The target was a bacterial peptidase S24/S26A/S26B/S26C domain-containing protein.

Target sequence: MSKKVEISYFTGQVSCGFPSPADDYLEKKLSLDEHLVRRPTSTFFVKAEGESMMPVIRSGDLLVIDRAQTVKNGDIILAIIDGEFTVKRFLRSGGAIHLLPENHVYPPIEIKEEDRFELWGVVMHIIHSPHL

Starting antibody Fv, numbered sequentially along each chain: VH: QVQLVESGGGLVQPGGSLRLSCAASGLTFSEYGFNWVRQAPGKGLEWVSVIDDDGDTNYADSVKGRFTISRHNSKNTLYLEMNSLRPEDTAVYYCARSGEDFADGMDVWGQGTTVTVSS VL: DIQLTQSPSSLSASVGDRVTITCQASQDIWFLLNWYQQKPGKAPKLLIYDAKKLHTGVPSRFSASGSGTDFTFTISSLQPEDIATYYCQHIDFGNRISITFGGGTKVEIK

A model of the two together, with the target as the first chain:
Amino acid sequence: MSKKVEISYFTGQVSCGFPSPADDYLEKKLSLDEHLVRRPTSTFFVKAEGESMMPVIRSGDLLVIDRAQTVKNGDIILAIIDGEFTVKRFLRSGGAIHLLPENHVYPPIEIKEEDRFELWGVVMHIIHSPHL
Amino acid sequence: QVQLVESGGGLVQPGGSLRLSCAASGLTFSEYGFNWVRQAPGKGLEWVSVIDDDGDTNYADSVKGRFTISRHNSKNTLYLEMNSLRPEDTAVYYCARSGEDFADGMDVWGQGTTVTVSS
Amino acid sequence: DIQLTQSPSSLSASVGDRVTITCQASQDIWFLLNWYQQKPGKAPKLLIYDAKKLHTGVPSRFSASGSGTDFTFTISSLQPEDIATYYCQHIDFGNRISITFGGGTKVEIK
Repeated sequence: MSKKVEISYFTGQVSCGFPSPADDYLEKKLSLDEHLVRRPTSTFFVKAEGESMMPVIRSGDLLVIDRAQTVKNGDIILAIIDGEFTVKRFLRSGGAIHLLPENHVYPPIEIKEEDRFELWGVVMHIIHSPHL
Repeated sequence: QVQLVESGGGLVQPGGSLRLSCAASGLTFSEYGFNWVRQAPGKGLEWVSVIDDDGDTNYADSVKGRFTISRHNSKNTLYLEMNSLRPEDTAVYYCARSGEDFADGMDVWGQGTTVTVSS
Repeated sequence: DIQLTQSPSSLSASVGDRVTITCQASQDIWFLLNWYQQKPGKAPKLLIYDAKKLHTGVPSRFSASGSGTDFTFTISSLQPEDIATYYCQHIDFGNRISITFGGGTKVEIK
């Protein structure tokens, strides 16, 4: 039985633009499993590939996906379209499903017949590793 | 027939507070998102705040920290709590229903309630 | 933050004229643009959603087109009851929903 791993979490926000005082932070603990995984039995990981979700998702990012999450307009989802996996932003409008890329070089996909579309889950978190 | 009726507007001094209400009828209130949109005298439409069917909210930068949108689903009522009011908050305030999951625009509007912030 | 610029800010035309209004987004917004009509002293009314789709009950003289950054709204034959201010509006479905209106275009009859 594995133990819960708790890691230091310094409360307070660090400015990415202007420096912030370092002594304003309080140390607490955070478990990544508890932070990232709401429903372990329906959650799985997928590695992203491709550029269609840039800059929100970079190729090689690890996606935390929950199959039990009810999809809403604006969610990023993993789906199968015509037998191929894709990751896109979901929009249902005008009797059709639209799968929107974040990278505007790529075209949106419109699906009028739902049998072409199989939802595999909602992306809950995106883990980008700058050292790879 | 779907109707939205705003109330709670009035004259208030700068720094004061008001709570606006929007009573909805002819719809299943809990299934929709709602917006507050305002219009200063002689000016255009300015989005103020949104609340979705799950209760998630967002605000325009001009009101963030001062205004609070809320909903009471069993009363079919949308609220806007306005604090630290400024003269530039003077406007007609509309409540508006968003279409299905916000995709189809704001398809039902109230007639508005007037808020005047003046000494 | 996305900005919407409407042109012109006002116009006058004769009954029966074709009227064209433009809305330019500061970045690509695909088809996520709506058009509203507001008659003097009244609440706005939705006319067009998703860049080109007519809302139920809207007369066919109203139309719109465009995608990306450049959008056009057209009244094919201006009628006296079309005196109003017209607004474009964008909805952003990012992490939190946010909404932007254009500055409006006032349409008057000569």

All structures, and all judgments of whether a change helped binding, were computed rather than measured.

## Candidate 1: heavy 101

Heavy Asp101→Lys reversed a charge in CDR-H3, where the aspartate lay against target Asn73 and hydrogen-bonded to it through its own backbone. The change was computed to be unfavorable, and the starting design remained the parent. No reliable binding mode emerged, so any explanation is tentative, but a positive charge may have been unwelcome near target Lys72.

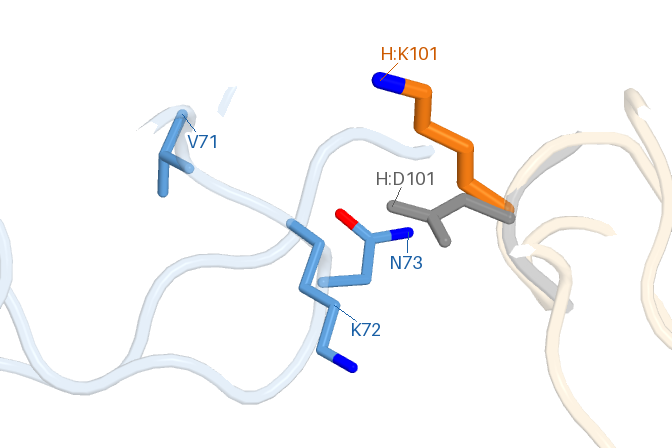
Heavy Asp101→Lys beside target Val71, Lys72 and Asn73, with the old side chain gray, the new one orange and the target's residues blue. Dashes in these pictures mark polar contacts in a single prediction; only those that persist from model to model count as bonds in the text.

## Candidate 2: light 94

Light Gly94→Glu added a side chain to CDR-L3, where glycine had only grazed target Arg89. Predicted affinity rose, and this candidate became the parent.

Glu94 packed against Arg89 and formed a backbone hydrogen bond to it, while light Phe93 lost its own. Heavy Asp101 gave up its bond to target Asn73, gaining contact with target Ser93 and a hydrogen bond to the Gly95 backbone. The added contacts probably outweighed the cost of placing an acid near target Glu102.

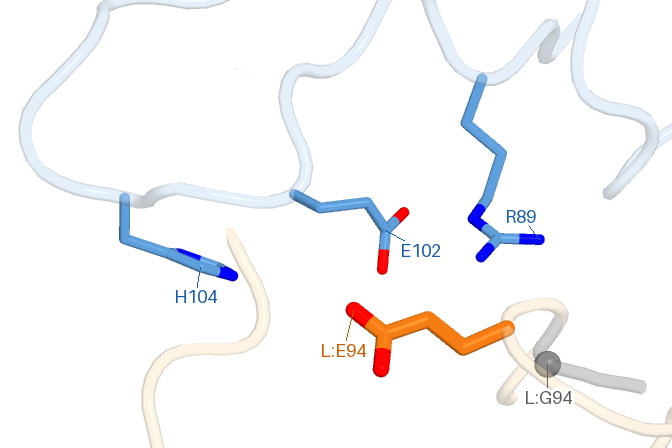
Light Gly94→Glu with target Arg89, Glu102 and His104.

## Candidate 3: light 30

Light Trp30→Phe shrank a CDR-L1 aromatic that rested on target Leu100, Pro101, His104 and Pro108. The modelled interface held steady, and the parent was kept. Phenylalanine touched the same residues, suggesting that a single ring was enough for this largely nonpolar patch.

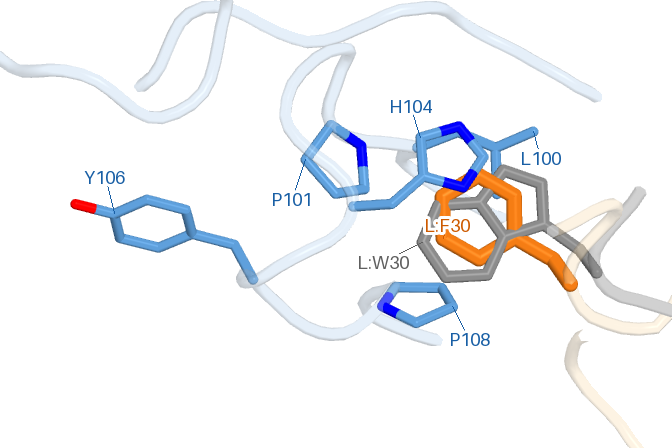
Light Trp30→Phe among target Leu100, Pro101, His104, Tyr106 and Pro108.

## Candidate 4: heavy 52

Heavy Asp52→Arg replaced a CDR-H2 residue that formed a salt bridge with target Lys72. The modelled interface improved, and the change was carried forward.

Arg52 hydrogen-bonded to the backbone of target Asn73, and heavy Asp54 now packed against Lys72, although heavy Asp101 lost contacts with target Arg92, Ser93 and Gly95. Neighboring aspartates could still pair with Lys72, so the old salt bridge was perhaps worth less than arginine's reach to a backbone carbonyl.

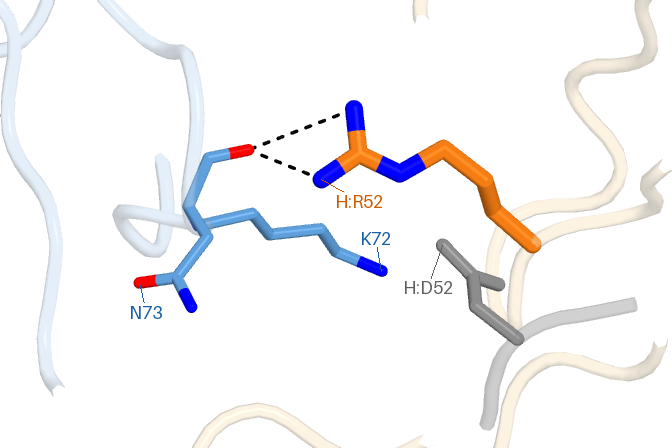
Heavy Asp52→Arg with target Lys72 and Asn73.

## Candidate 5: heavy 103

Heavy Ala103→Gly removed a methyl group from CDR-H3, at a residue whose backbone hydrogen-bonded to target Ser93. Predicted affinity was essentially unchanged, so the parent stayed. Glycine kept the bond, which needed no side chain, and heavy Asp104 gained one to target Asn73. The methyl group apparently contributed little.

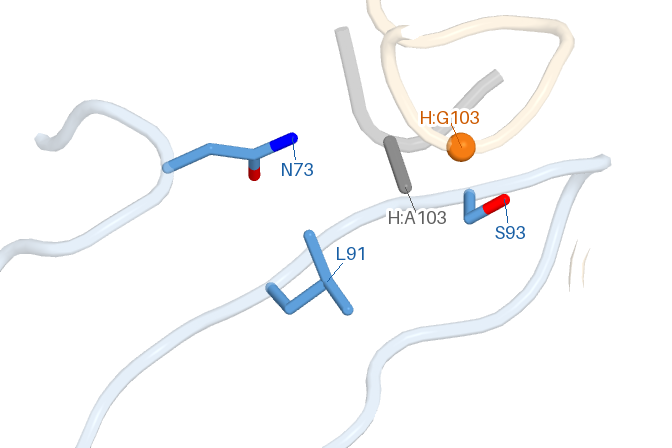
Heavy Ala103→Gly near target Asn73, Leu91 and Ser93.

## Candidate 6: heavy 103, light 30 and 50

This candidate combined heavy Ala103→Gly / light Trp30→Phe / light Asp50→Ala. The Ala103 backbone and Asp50, in CDR-L2, both hydrogen-bonded to target Ser93, while Trp30 covered the patch around target Pro101. The combination was computed to be favorable and became the parent.

Phe30 preserved the packing, Gly103 had no persistent contact, and Ala50 only brushed Ser93. Heavy Asp104 now packed on Ser93 and bonded to the target Gly94 backbone, and light Asp28 gained a backbone hydrogen bond to target His104. Heavy Asp54 lost its packing on target Lys72.

Trimming side chains may have let Asp104 settle against the Ser93–Gly94 turn. Although the glycine and phenylalanine had each been neutral, Ala50 was never tested alone, so the gain belonged to the set.

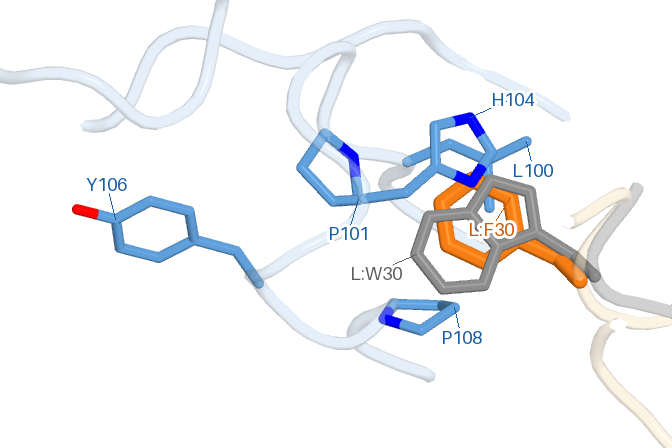
Light Trp30→Phe against target Leu100, Pro101, His104, Tyr106 and Pro108.

## Candidate 7: light 32

Light Leu32→Ile altered a CDR-L1 residue in only marginal contact with target Leu91 and Leu100. The change was computed to be neutral and was not kept. Isoleucine packed on Leu91, but exchanging similar hydrophobic side chains at the edge of this patch seemed to matter little.

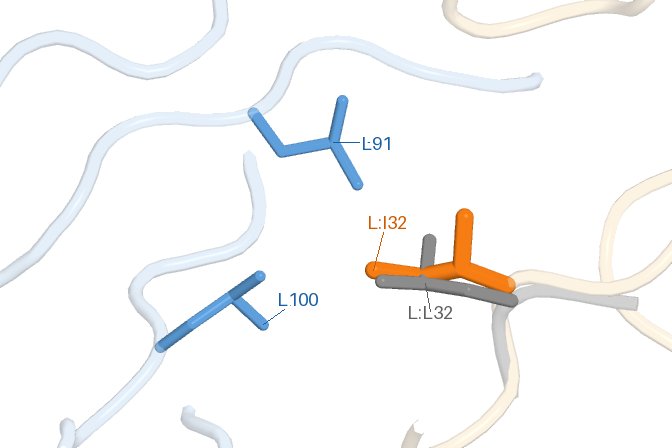
Light Leu32→Ile with target Leu91 and Leu100.

## Candidate 8: heavy 102

Heavy Phe102→Leu removed a CDR-H3 ring from a residue that met target Asn73 through a backbone hydrogen bond. Predicted affinity stayed level, and the parent was retained.

Leu102 made no lasting contact. Heavy Asp101 gained a salt bridge with target Lys72 and light Glu94 packed on target Arg89, while heavy Asp104 and light Tyr49 lost packing on target Ser93 and Gly94, respectively. These shifts may have roughly cancelled.

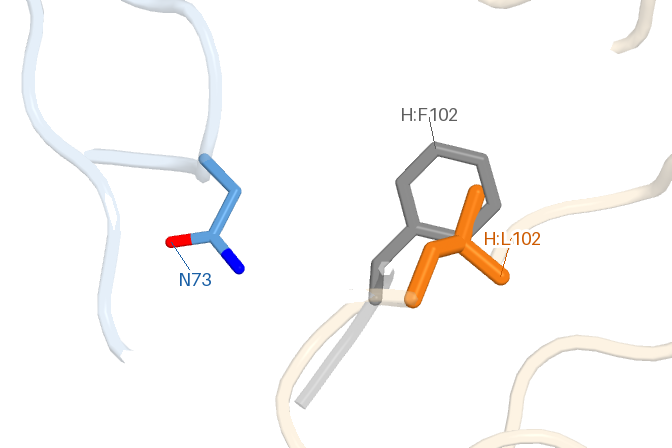
Heavy Phe102→Leu beside target Asn73.

## Candidate 9: light 28, 31 and 93

The changes were light Asp28→Tyr / Phe31→Ile / Phe93→Gln. Asp28 hydrogen-bonded to target His104, and Phe31 packed on target Leu91, His98 and Leu100. Phe93 lay against target Asn73, Gly74 and Leu91, with a backbone bond to Arg89.

Predicted affinity fell sharply, and the parent stood. The complex could not be modelled with confidence. Losing both rings around Leu91 along with a polar partner for His104 was a plausible cause, but no single change could be blamed.

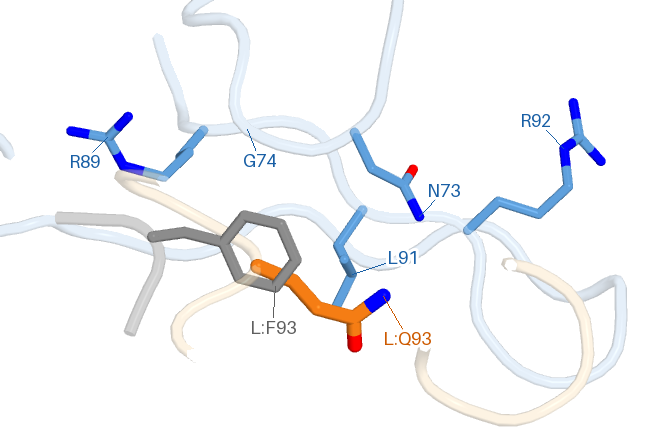
Light Phe93→Gln, overlaid on the parent's pose, with target Asn73, Gly74, Arg89, Leu91 and Arg92.

## Candidate 10: light 28, 31 and 94

Light Asp28→Glu / Phe31→Leu / Glu94→Asp preserved each position's charge. Asp28 and Glu94 both hydrogen-bonded to target His104, with Glu94 also bonding to target Arg89, and Phe31 covered target Leu91, His98 and Leu100. The modelled interface deteriorated, and the changes were dropped.

Glu28 still touched His104, but without hydrogen bonds, and Leu31 no longer reached Leu100. Asp94 formed a salt bridge with Arg89, yet lost His104 and stayed near target Glu102. Side-chain length and shape evidently mattered beyond charge, though the individual effects were not separated.

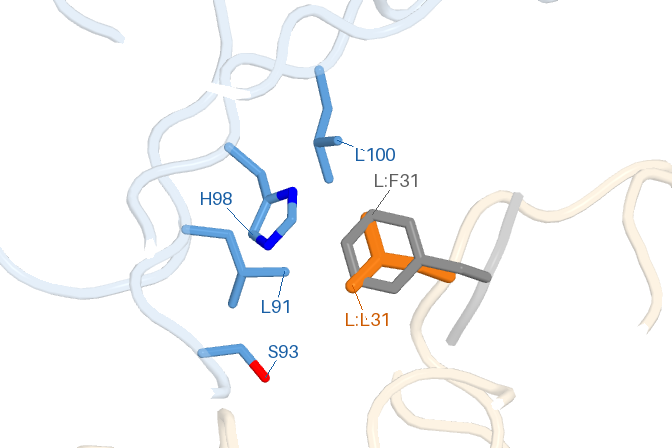
Light Phe31→Leu near target Leu91, Ser93, His98 and Leu100.

## Candidate 11: light 31

Light Phe31→Leu was next made alone, at the ring spanning target Leu91, His98 and Leu100. It was computed to be unfavorable, leaving the parent in place. Leucine retained only His98, which suggested that a broad, flat ring was needed to reach both target leucines as well. This change could therefore account for at least part of the previous candidate's decline.

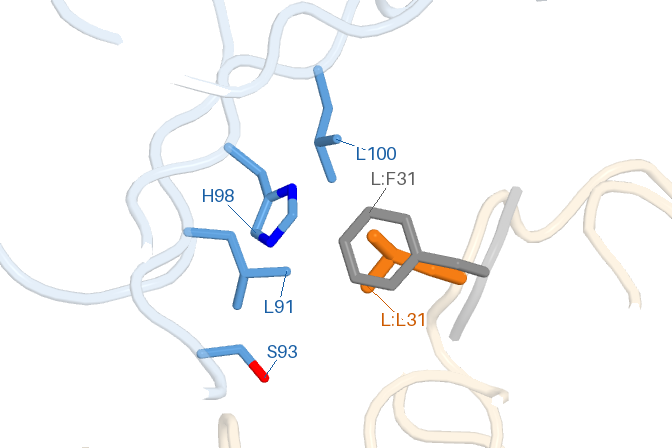
Light Phe31→Leu with target Leu91, Ser93, His98 and Leu100.

## Candidate 12: light 49

Light Tyr49→Trp enlarged a framework residue that packed on target Gly94. Predicted affinity fell, and tyrosine was kept.

Tryptophan still rested on Gly94, but heavy Asp104 lost its hold on target Ser93 and Gly94 and bonded to target Asn73 instead. A new backbone-to-backbone bond between heavy Glu100 and Gly94 apparently did not compensate. The larger ring may have crowded Asp104 away from the turn.

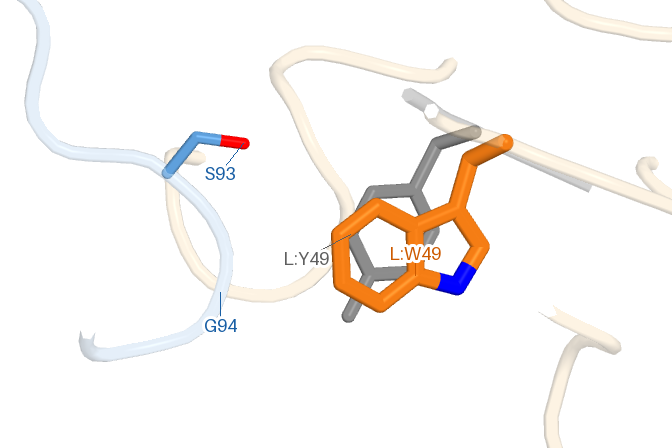
Light Tyr49→Trp beside target Ser93 and Gly94.

## Candidate 13: heavy 54, light 32 and 49

Heavy Asp54→Pro / light Leu32→Asn / light Tyr49→Glu altered separate parts of the interface. Asp54 formed a salt bridge with target Lys72, Leu32 skimmed target Leu91 and Leu100, and Tyr49 lay on target Gly94.

The modelled interface deteriorated severely, and the parent was unchanged. With no trustworthy pose, the cause remained uncertain. Proline removed a charge and may have constrained CDR-H2, while the light changes put polar groups where nonpolar packing had been.

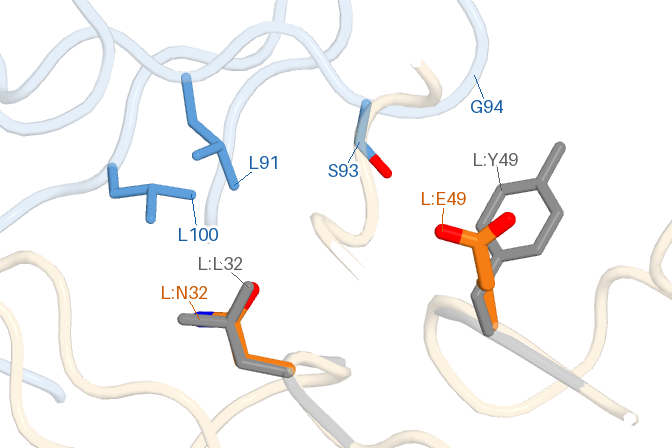
Light Leu32→Asn / Tyr49→Glu, overlaid on the parent's pose, with target Leu91, Ser93, Gly94 and Leu100.

## Candidate 14: heavy 52 and 54, light 94

In heavy Arg52→Lys / heavy Asp54→Ser / light Glu94→Leu, all the old residues made polar contacts. Arg52 bonded to the target Asn73 backbone, Asp54 paired with target Lys72, and Glu94 bonded to target Arg89 and His104. The set was computed to be unfavorable and was discarded.

Lys52 only grazed Asn73, Ser54 had no consistent contact, and Leu94 scarcely met target Arg89 and Glu102. Heavy Asp101 gained packing on Lys72, while light Phe30 lost target Leu100. The missing polar bonds probably explained the decline, in unknown proportions.

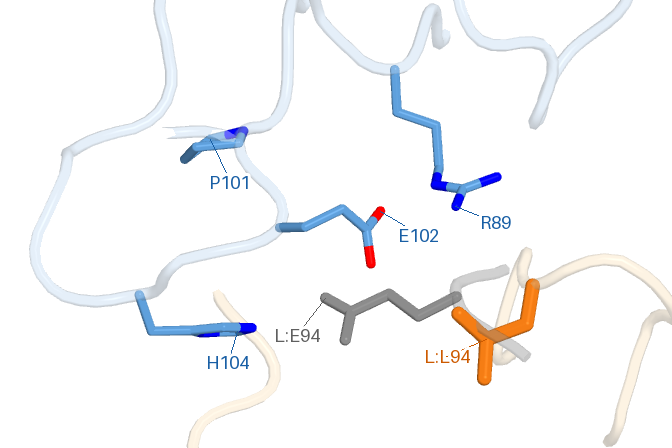
Light Glu94→Leu with target Arg89, Pro101, Glu102 and His104.

## Candidate 15: heavy 101

Heavy Asp101→Ser shortened a residue that by now packed on target Arg92 and Ser93 and hydrogen-bonded to the backbone of target Gly94 and Gly95. Predicted affinity fell steeply, and the parent was retained.

Ser101 made only a backbone bond to target Asn73, and heavy Asp104 lost its packing on Ser93. A carboxylate can accept hydrogen bonds from adjacent backbone NH groups in a turn, a role that neither serine nor the earlier lysine seemed able to fill.

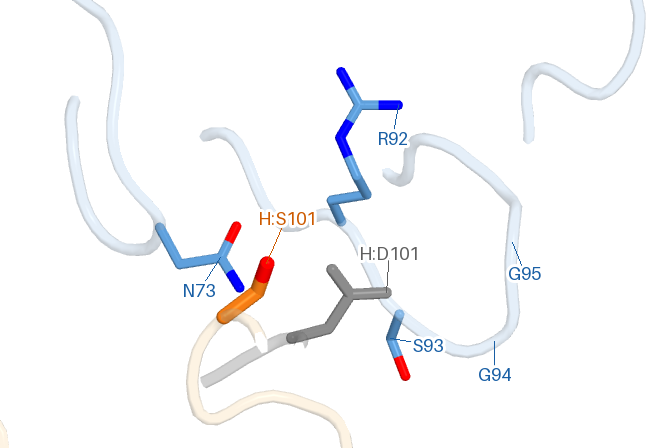
Heavy Asp101→Ser with target Asn73, Arg92, Ser93, Gly94 and Gly95.

## The resulting design

Candidate 6 was the best overall, carrying heavy Asp52→Arg / Ala103→Gly and light Trp30→Phe / Asp50→Ala / Gly94→Glu. Its interface was confidently modelled, and its predicted affinity was far above that of the starting design.

Final sequence: VH: QVQLVESGGGLVQPGGSLRLSCAASGLTFSEYGFNWVRQAPGKGLEWVSVIRDDGDTNYADSVKGRFTISRHNSKNTLYLEMNSLRPEDTAVYYCARSGEDFGDGMDVWGQGTTVTVSS VL: DIQLTQSPSSLSASVGDRVTITCQASQDIFFLLNWYQQKPGKAPKLLIYAAKKLHTGVPSRFSASGSGTDFTFTISSLQPEDIATYYCQHIDFENRISITFGGGTKVEIK

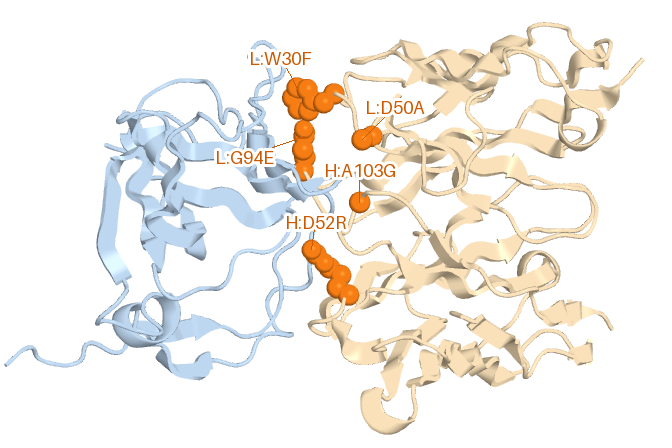
The whole final complex, with the target pale blue, the binder pale orange and the side chains that differ from the start as orange spheres.

## What the predictions favored

At the target's Arg92–Gly95 turn, the predictions favored aspartates at heavy 101 and 104, with light Tyr49 alongside and small residues at heavy 103 and light 50. Around target Lys72 and Asn73, they favored heavy Arg52 reaching the backbone while heavy Asp54 and Asp56 supplied salt bridges.

On the target's nonpolar surface, they favored aromatic rings: light Phe31 across Leu91, His98 and Leu100, and either phenylalanine or tryptophan at light 30 over Pro101 and Pro108. Light Phe93 also covered Leu91, and light Asp28 bonded to target His104, though neither was tested alone. Light 94 did best as glutamate, long enough to engage both target Arg89 and His104.

Isoleucine at light 32 and leucine at heavy 102 were tolerated. The predictions argued against replacing heavy Asp101 with lysine or serine, shrinking light Phe31 to leucine, enlarging light Tyr49 to tryptophan, or removing several of these rings and polar anchors at once.